Mutating an antibody against the flagellar protein FliT

The target is FliT from Salinisphaera: MEISNNIIIDEYRDILARGHKMLAHAHNGDWDALVALQDEYVCHVAQLADIEKELDLDETTRVLKYELLVEICQAEDSVRGLLHARMREISEIMTQSRSRQRVSQAYEAGMSG

The starting antibody Fv, with heavy (HC) and light (LC) chains each numbered sequentially: VH: QVQLVQSGAEVKKPGSSVKVSCKASGGKLRLRILSWVRQAPGQGLEWMGWINRKEDKKNYAQKFQGRVIITADESSNTAYMELNSLKSEDTAVYYCAKIFMLKFSRRSPLSYMIFVIWGQGTMVTVSS VL: DIVLTQTPLSLPVSLGDQASISCRSSQSVVKSDSYTNVHWYLQKPGQSPKLLIYKTSKRASGVPDRFSGSGSGTDFTLKISRVEAEDLGVYFCSQVDSKYQLTFGAGTKLELK

Every structure and effect described here is predicted, and none comes from a binding measurement.

The first mutant pairs HC Ser105Asn with HC Arg106Thr, and predicted binding is unchanged. In this stretch of CDR-H3, Asn105 rests against target Cys43, which the serine only grazed, while Thr106 is as marginal there as the arginine was. The starting design remains the incumbent.

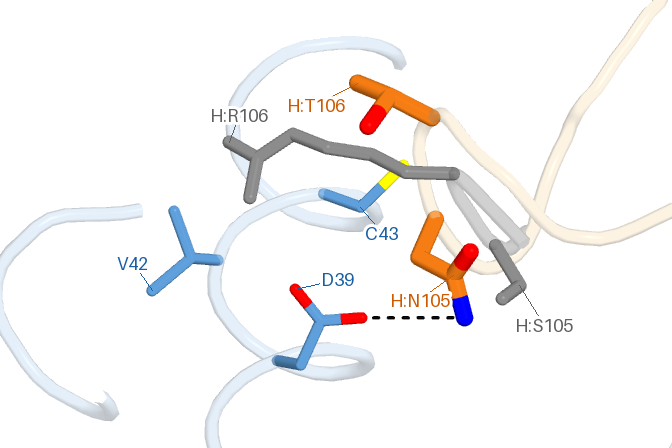
HC Ser105Asn and Arg106Thr near target Asp39, Val42 and Cys43, with old side chains gray, new ones orange and target residues blue. These views use one predicted model apiece and draw its polar contacts as dashes; the text follows the consensus of the predictions, so the two can differ.

Combining HC Phe100Pro with LC Tyr35Arg greatly reduces predicted binding, and no reliable complex emerges. HC Phe100 lay against the hydrophobic target residues Ile7, Ile8 and Ile51, whereas LC Tyr35 only brushed target Arg18. Proline may distort CDR-H3, or the new arginine may repel Arg18.

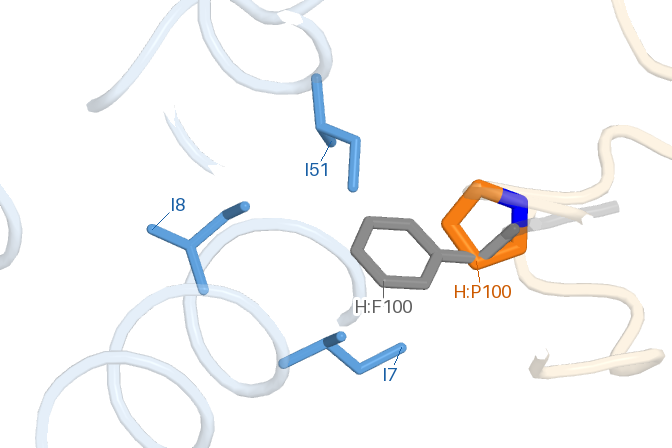
HC Phe100Pro with target Ile7, Ile8 and Ile51.

LC Asp33Asn performs about as well as the incumbent in silico. Neither side chain at this CDR-L1 position makes lasting contact with FliT, which probably explains why the charge is dispensable.

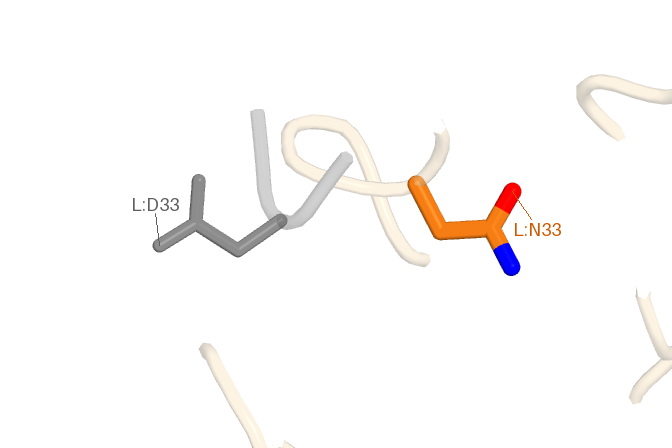
LC Asp33Asn, with the old binder overlaid on the new pose and no target residue close enough to draw.

With HC Leu102His, LC Lys58Ser and LC Ser61Gln together, predicted binding is reduced. Leu102 had sat against target Glu11, Gln47 and Ile51, Lys58 against Asp10, and Ser61 had hydrogen-bonded to Glu2. The mutant's placement is too uncertain to show which change matters.

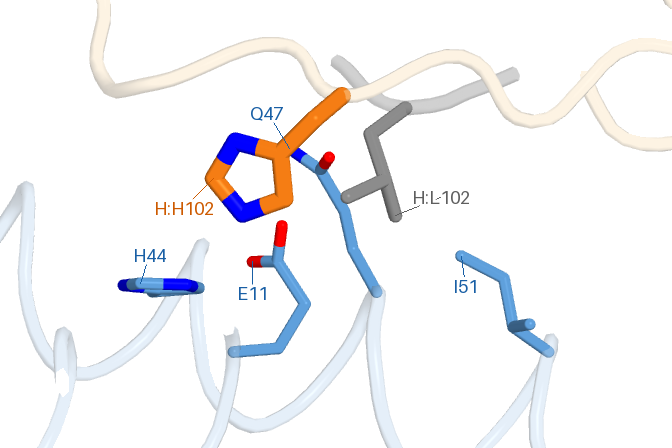
HC Leu102His with target Glu11, His44, Gln47 and Ile51.

HC Phe104Ala plus LC Ser61Arg leaves predicted binding unchanged. Alanine gives up the ring's contact with target His44, while Arg61 in CDR-L2 trades the hydrogen bond to target Glu2 for a backbone one with Asn6. Either both changes are minor or they cancel.

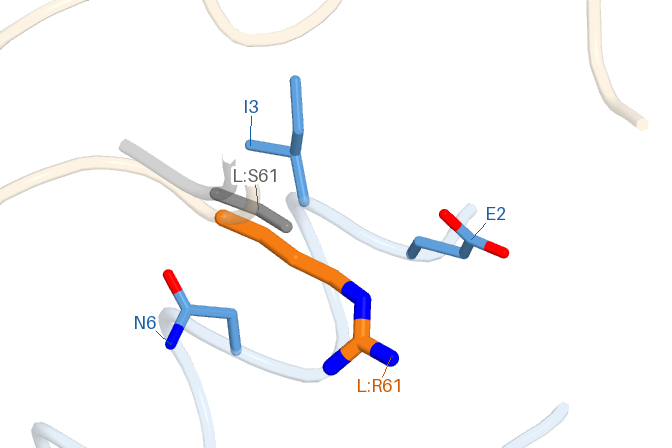
LC Ser61Arg with target Glu2, Ile3 and Asn6.

For HC Phe100Gln, predicted binding again holds level. Glutamine leaves target Ile8 and Ile51 but stays against Ile7 and adds a hydrogen bond to Ser4. An aromatic ring is apparently optional here, perhaps because the polar contact makes up for lost hydrophobic surface.

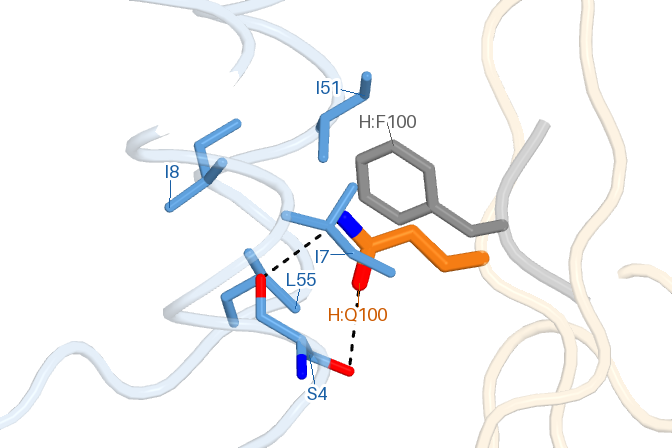
HC Phe100Gln with target Ser4, Ile7, Ile8, Ile51 and Leu55.

The mutant carrying HC Leu102Arg and HC Arg106Tyr outperforms the incumbent in silico and replaces it. Arg102 forms a salt bridge with target Glu11, a charge that leucine could only lie beside, and also meets His44 and Gln47. Tyr106 settles onto target Asp39, Val42 and Cys43, where the old arginine hardly reached. Its backbone hydrogen-bonds to Asp39, and HC Ser105 and Arg107 bond to that residue too. Both mutations plausibly help, but their shares are unknown.

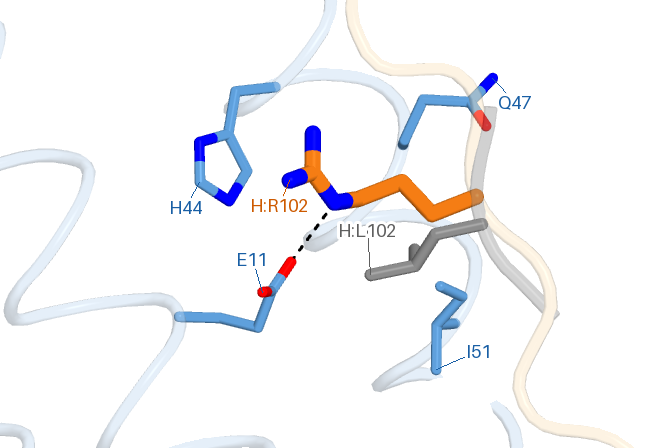
HC Leu102Arg with target Glu11, His44, Gln47 and Ile51.

HC Tyr106Leu with LC Ser61Arg underperforms this new incumbent in silico. Leucine keeps the backbone bond to target Asp39 but loses Val42. Arg61 touches target Met1 and Asn6, where serine touched Ile3. Since Ser61Arg was tolerated in an earlier mutant, the smaller side chain at HC 106 is a reasonable suspect, though an unproven one.

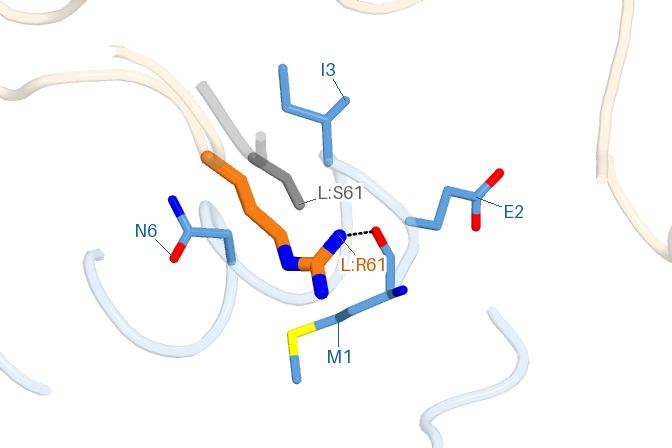
LC Ser61Arg with target Met1, Glu2, Ile3 and Asn6.

Predicted binding is unchanged by HC Tyr106His together with LC Tyr54Trp. Histidine only skims target Asp39 and Cys43, and the neighboring bonds to Asp39 disappear. Trp54, in the framework, drops a hydrogen bond to target Asn6 but extends its contacts from Ile7 and Asp10 to Glu11. The larger ring may compensate, or Tyr106 may matter less than its contacts suggest.

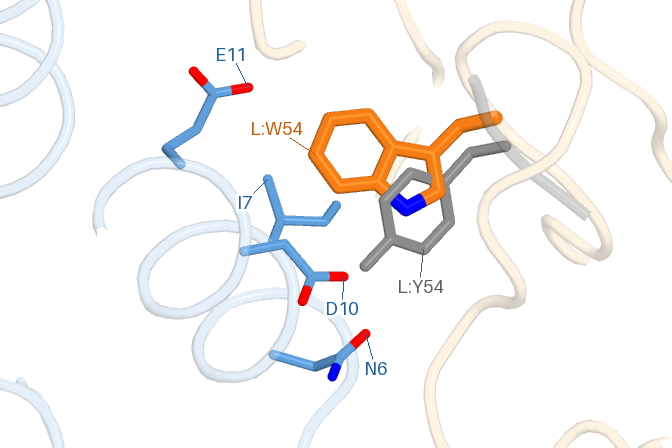
LC Tyr54Trp with target Asn6, Ile7, Asp10 and Glu11.

LC Val96Leu improves predicted binding and is carried forward. Neither residue at this CDR-L3 position has a persistent contact with FliT. Elsewhere, HC Lys103 gains packing against target Gln47 and HC Ser105 loses its bond to Asp39. The contacts do not explain the gain, which may come indirectly from packing within the antibody.

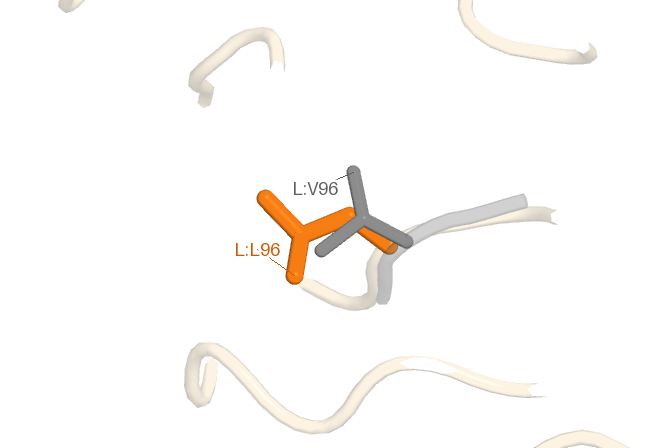
LC Val96Leu, with no target residue close enough to draw.

Introducing HC Lys103Pro and HC Phe104Leu sharply reduces predicted binding. Proline retains the backbone bond to target Gln47 but loses the packing there, and leucine lacks the contact Phe104 had with target Glu40. The antibody shifts position, and HC Arg102 comes away from target Glu11. As alanine was tolerated at HC 104, a loop reshaped by proline seems the likelier cause.

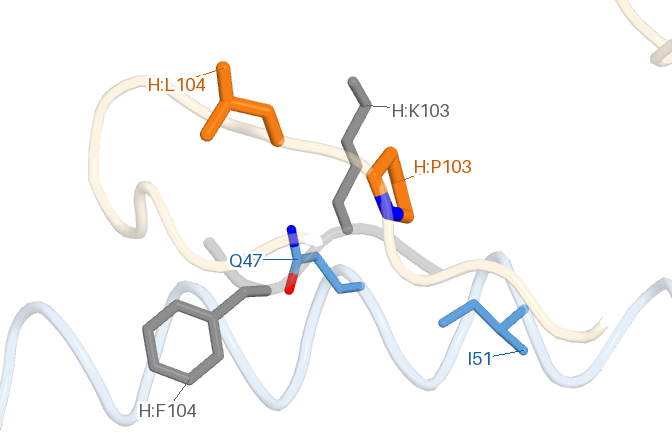
HC Lys103Pro and Phe104Leu with target Gln47 and Ile51, the old binder overlaid on the new pose.

A mutant with HC Lys28Thr, HC Val116Glu and LC Thr56Ala shows improved predicted binding and becomes the incumbent. In CDR-H1, Thr28 hydrogen-bonds to target Asp56, which lysine scarcely touched. Val116 lay on target Ile3, whereas the longer Glu116 accepts a hydrogen bond from Ser4 and rests against Ile7. LC position 56 stays out of contact. The new bonds may well account for the gain, even though HC Lys54 and Glu55 now approach like charges on target Lys53 and Asp50, respectively.

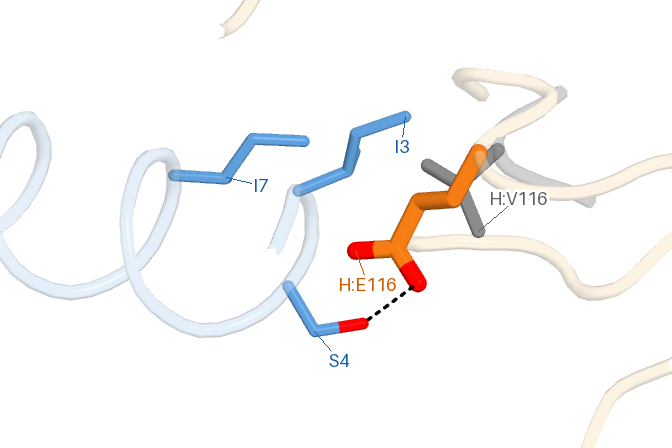
HC Val116Glu with target Ile3, Ser4 and Ile7.

HC Thr28Lys, Tyr106Phe and Glu116Tyr together underperform in silico. Phe106 preserves the tyrosine's contacts, and Tyr116 still covers target Ser4 and Ile7, but the hydrogen bonds from HC 28 to target Asp56 and from HC 116 to Ser4 are gone. This supports a role for those bonds without isolating either.

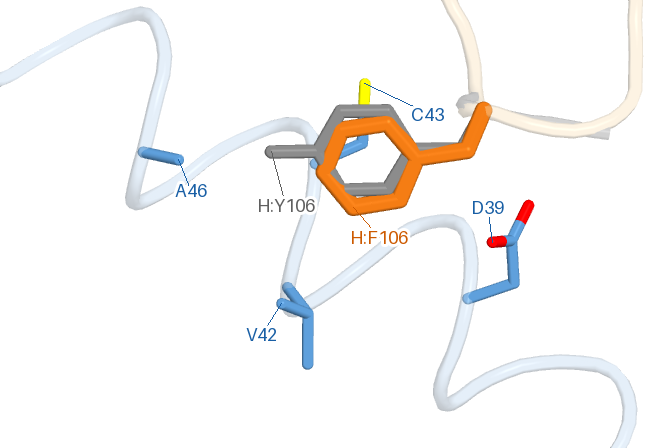
HC Tyr106Phe with target Asp39, Val42, Cys43 and Ala46.

Predicted binding is reduced with LC Asp33Asn, Tyr35Asn and Lys58Arg. Arg58 reproduces the lysine's salt bridges to target Asp10 and Asp14. Neither asparagine engages FliT, but Asp33 had only brushed target Lys21 and Tyr35 had no stable contact, so the interface offers little explanation.

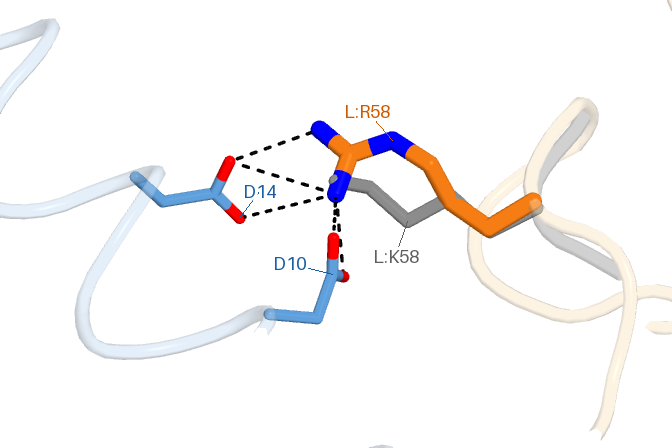
LC Lys58Arg with target Asp10 and Asp14.

The combination of LC Lys31Asp, Asp33Asn and Tyr35Asn matches the incumbent in silico. CDR-L1 nevertheless engages more closely: Asp31 forms a salt bridge with target Arg18, which the lysine never held, and both asparagines hydrogen-bond to target Asp14, Asn33 to its backbone. Asp31 also sits near the negative charge of Asp14, which may offset some of the benefit. The incumbent stays.

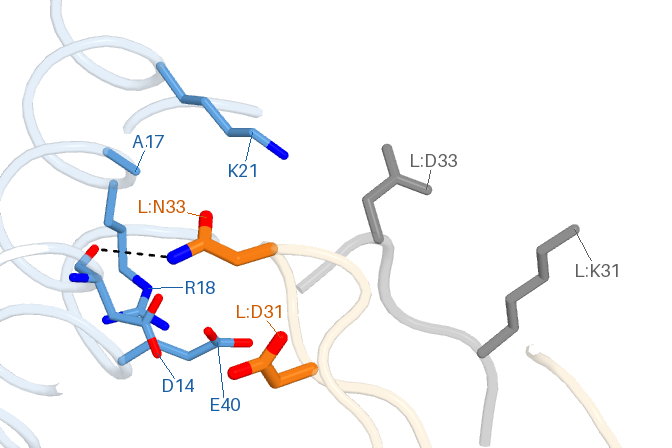
LC Asp33Asn and Lys31Asp with target Asp14, Ala17, Arg18, Lys21 and Glu40, the old binder overlaid on the new pose.

On its own, LC Tyr35Asn reduces predicted binding. Asparagine makes only glancing contact with target Asp14 and Arg18. Tyrosine had no firm hold on FliT either, so its value may lie in supporting the antibody's loops. In the previous mutant, the two accompanying mutations seem to have made up for this loss.

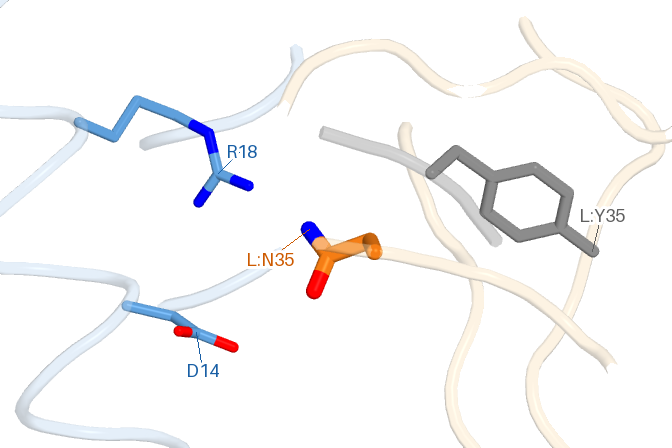
LC Tyr35Asn with target Asp14 and Arg18.

The best design overall carries HC Lys28Thr, Leu102Arg, Arg106Tyr and Val116Glu, with LC Thr56Ala and Val96Leu. It far outperforms the starting antibody in silico, and its interface is modelled with confidence.

Its sequence: VH: QVQLVQSGAEVKKPGSSVKVSCKASGGTLRLRILSWVRQAPGQGLEWMGWINRKEDKKNYAQKFQGRVIITADESSNTAYMELNSLKSEDTAVYYCAKIFMRKFSYRSPLSYMIFEIWGQGTMVTVSS VL: DIVLTQTPLSLPVSLGDQASISCRSSQSVVKSDSYTNVHWYLQKPGQSPKLLIYKASKRASGVPDRFSGSGSGTDFTLKISRVEAEDLGVYFCSQLDSKYQLTFGAGTKLELK

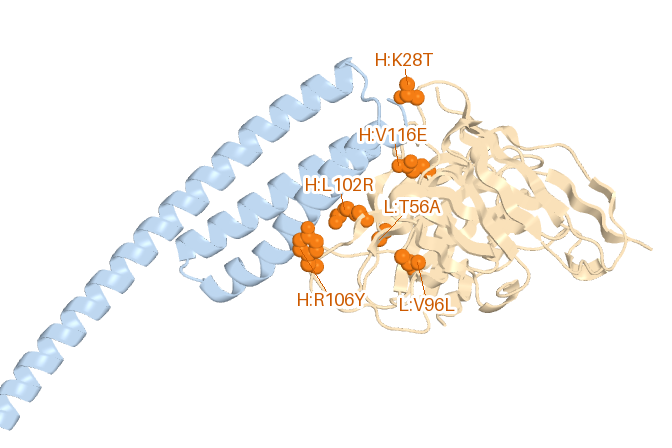
The final complex, with FliT pale blue, the antibody pale orange and side chains that differ from the start as orange spheres.

For this largely acidic, helical face of FliT, the predictions favor positive side chains opposite the carboxylates. HC Arg102, LC Lys55 and LC Lys58 pair with the target's Asp10, Glu11 and Asp14 cluster, while HC Arg32 and Lys54 meet target Glu54 and Asp50. They also favor hydrogen-bonding side chains at HC 28 and 116, threonine for target Asp56 and glutamate for Ser4, although these were only tested alongside other mutations.

Target Ile7 and Ile51 are covered by HC Phe100, with glutamine tolerated in the starting design, and Ile7 also by an aromatic ring at LC 54. Tyrosine at HC 106 suits target Val42 and Cys43, while the CDR-H3 backbone bonds to target Asp39 and Gln47. Away from direct contact, the predictions prefer leucine at LC 96 and tyrosine at LC 35. They argue against shrinking that tyrosine to asparagine in isolation, and against proline at HC 100 or 103, present in the mutants with the largest predicted losses.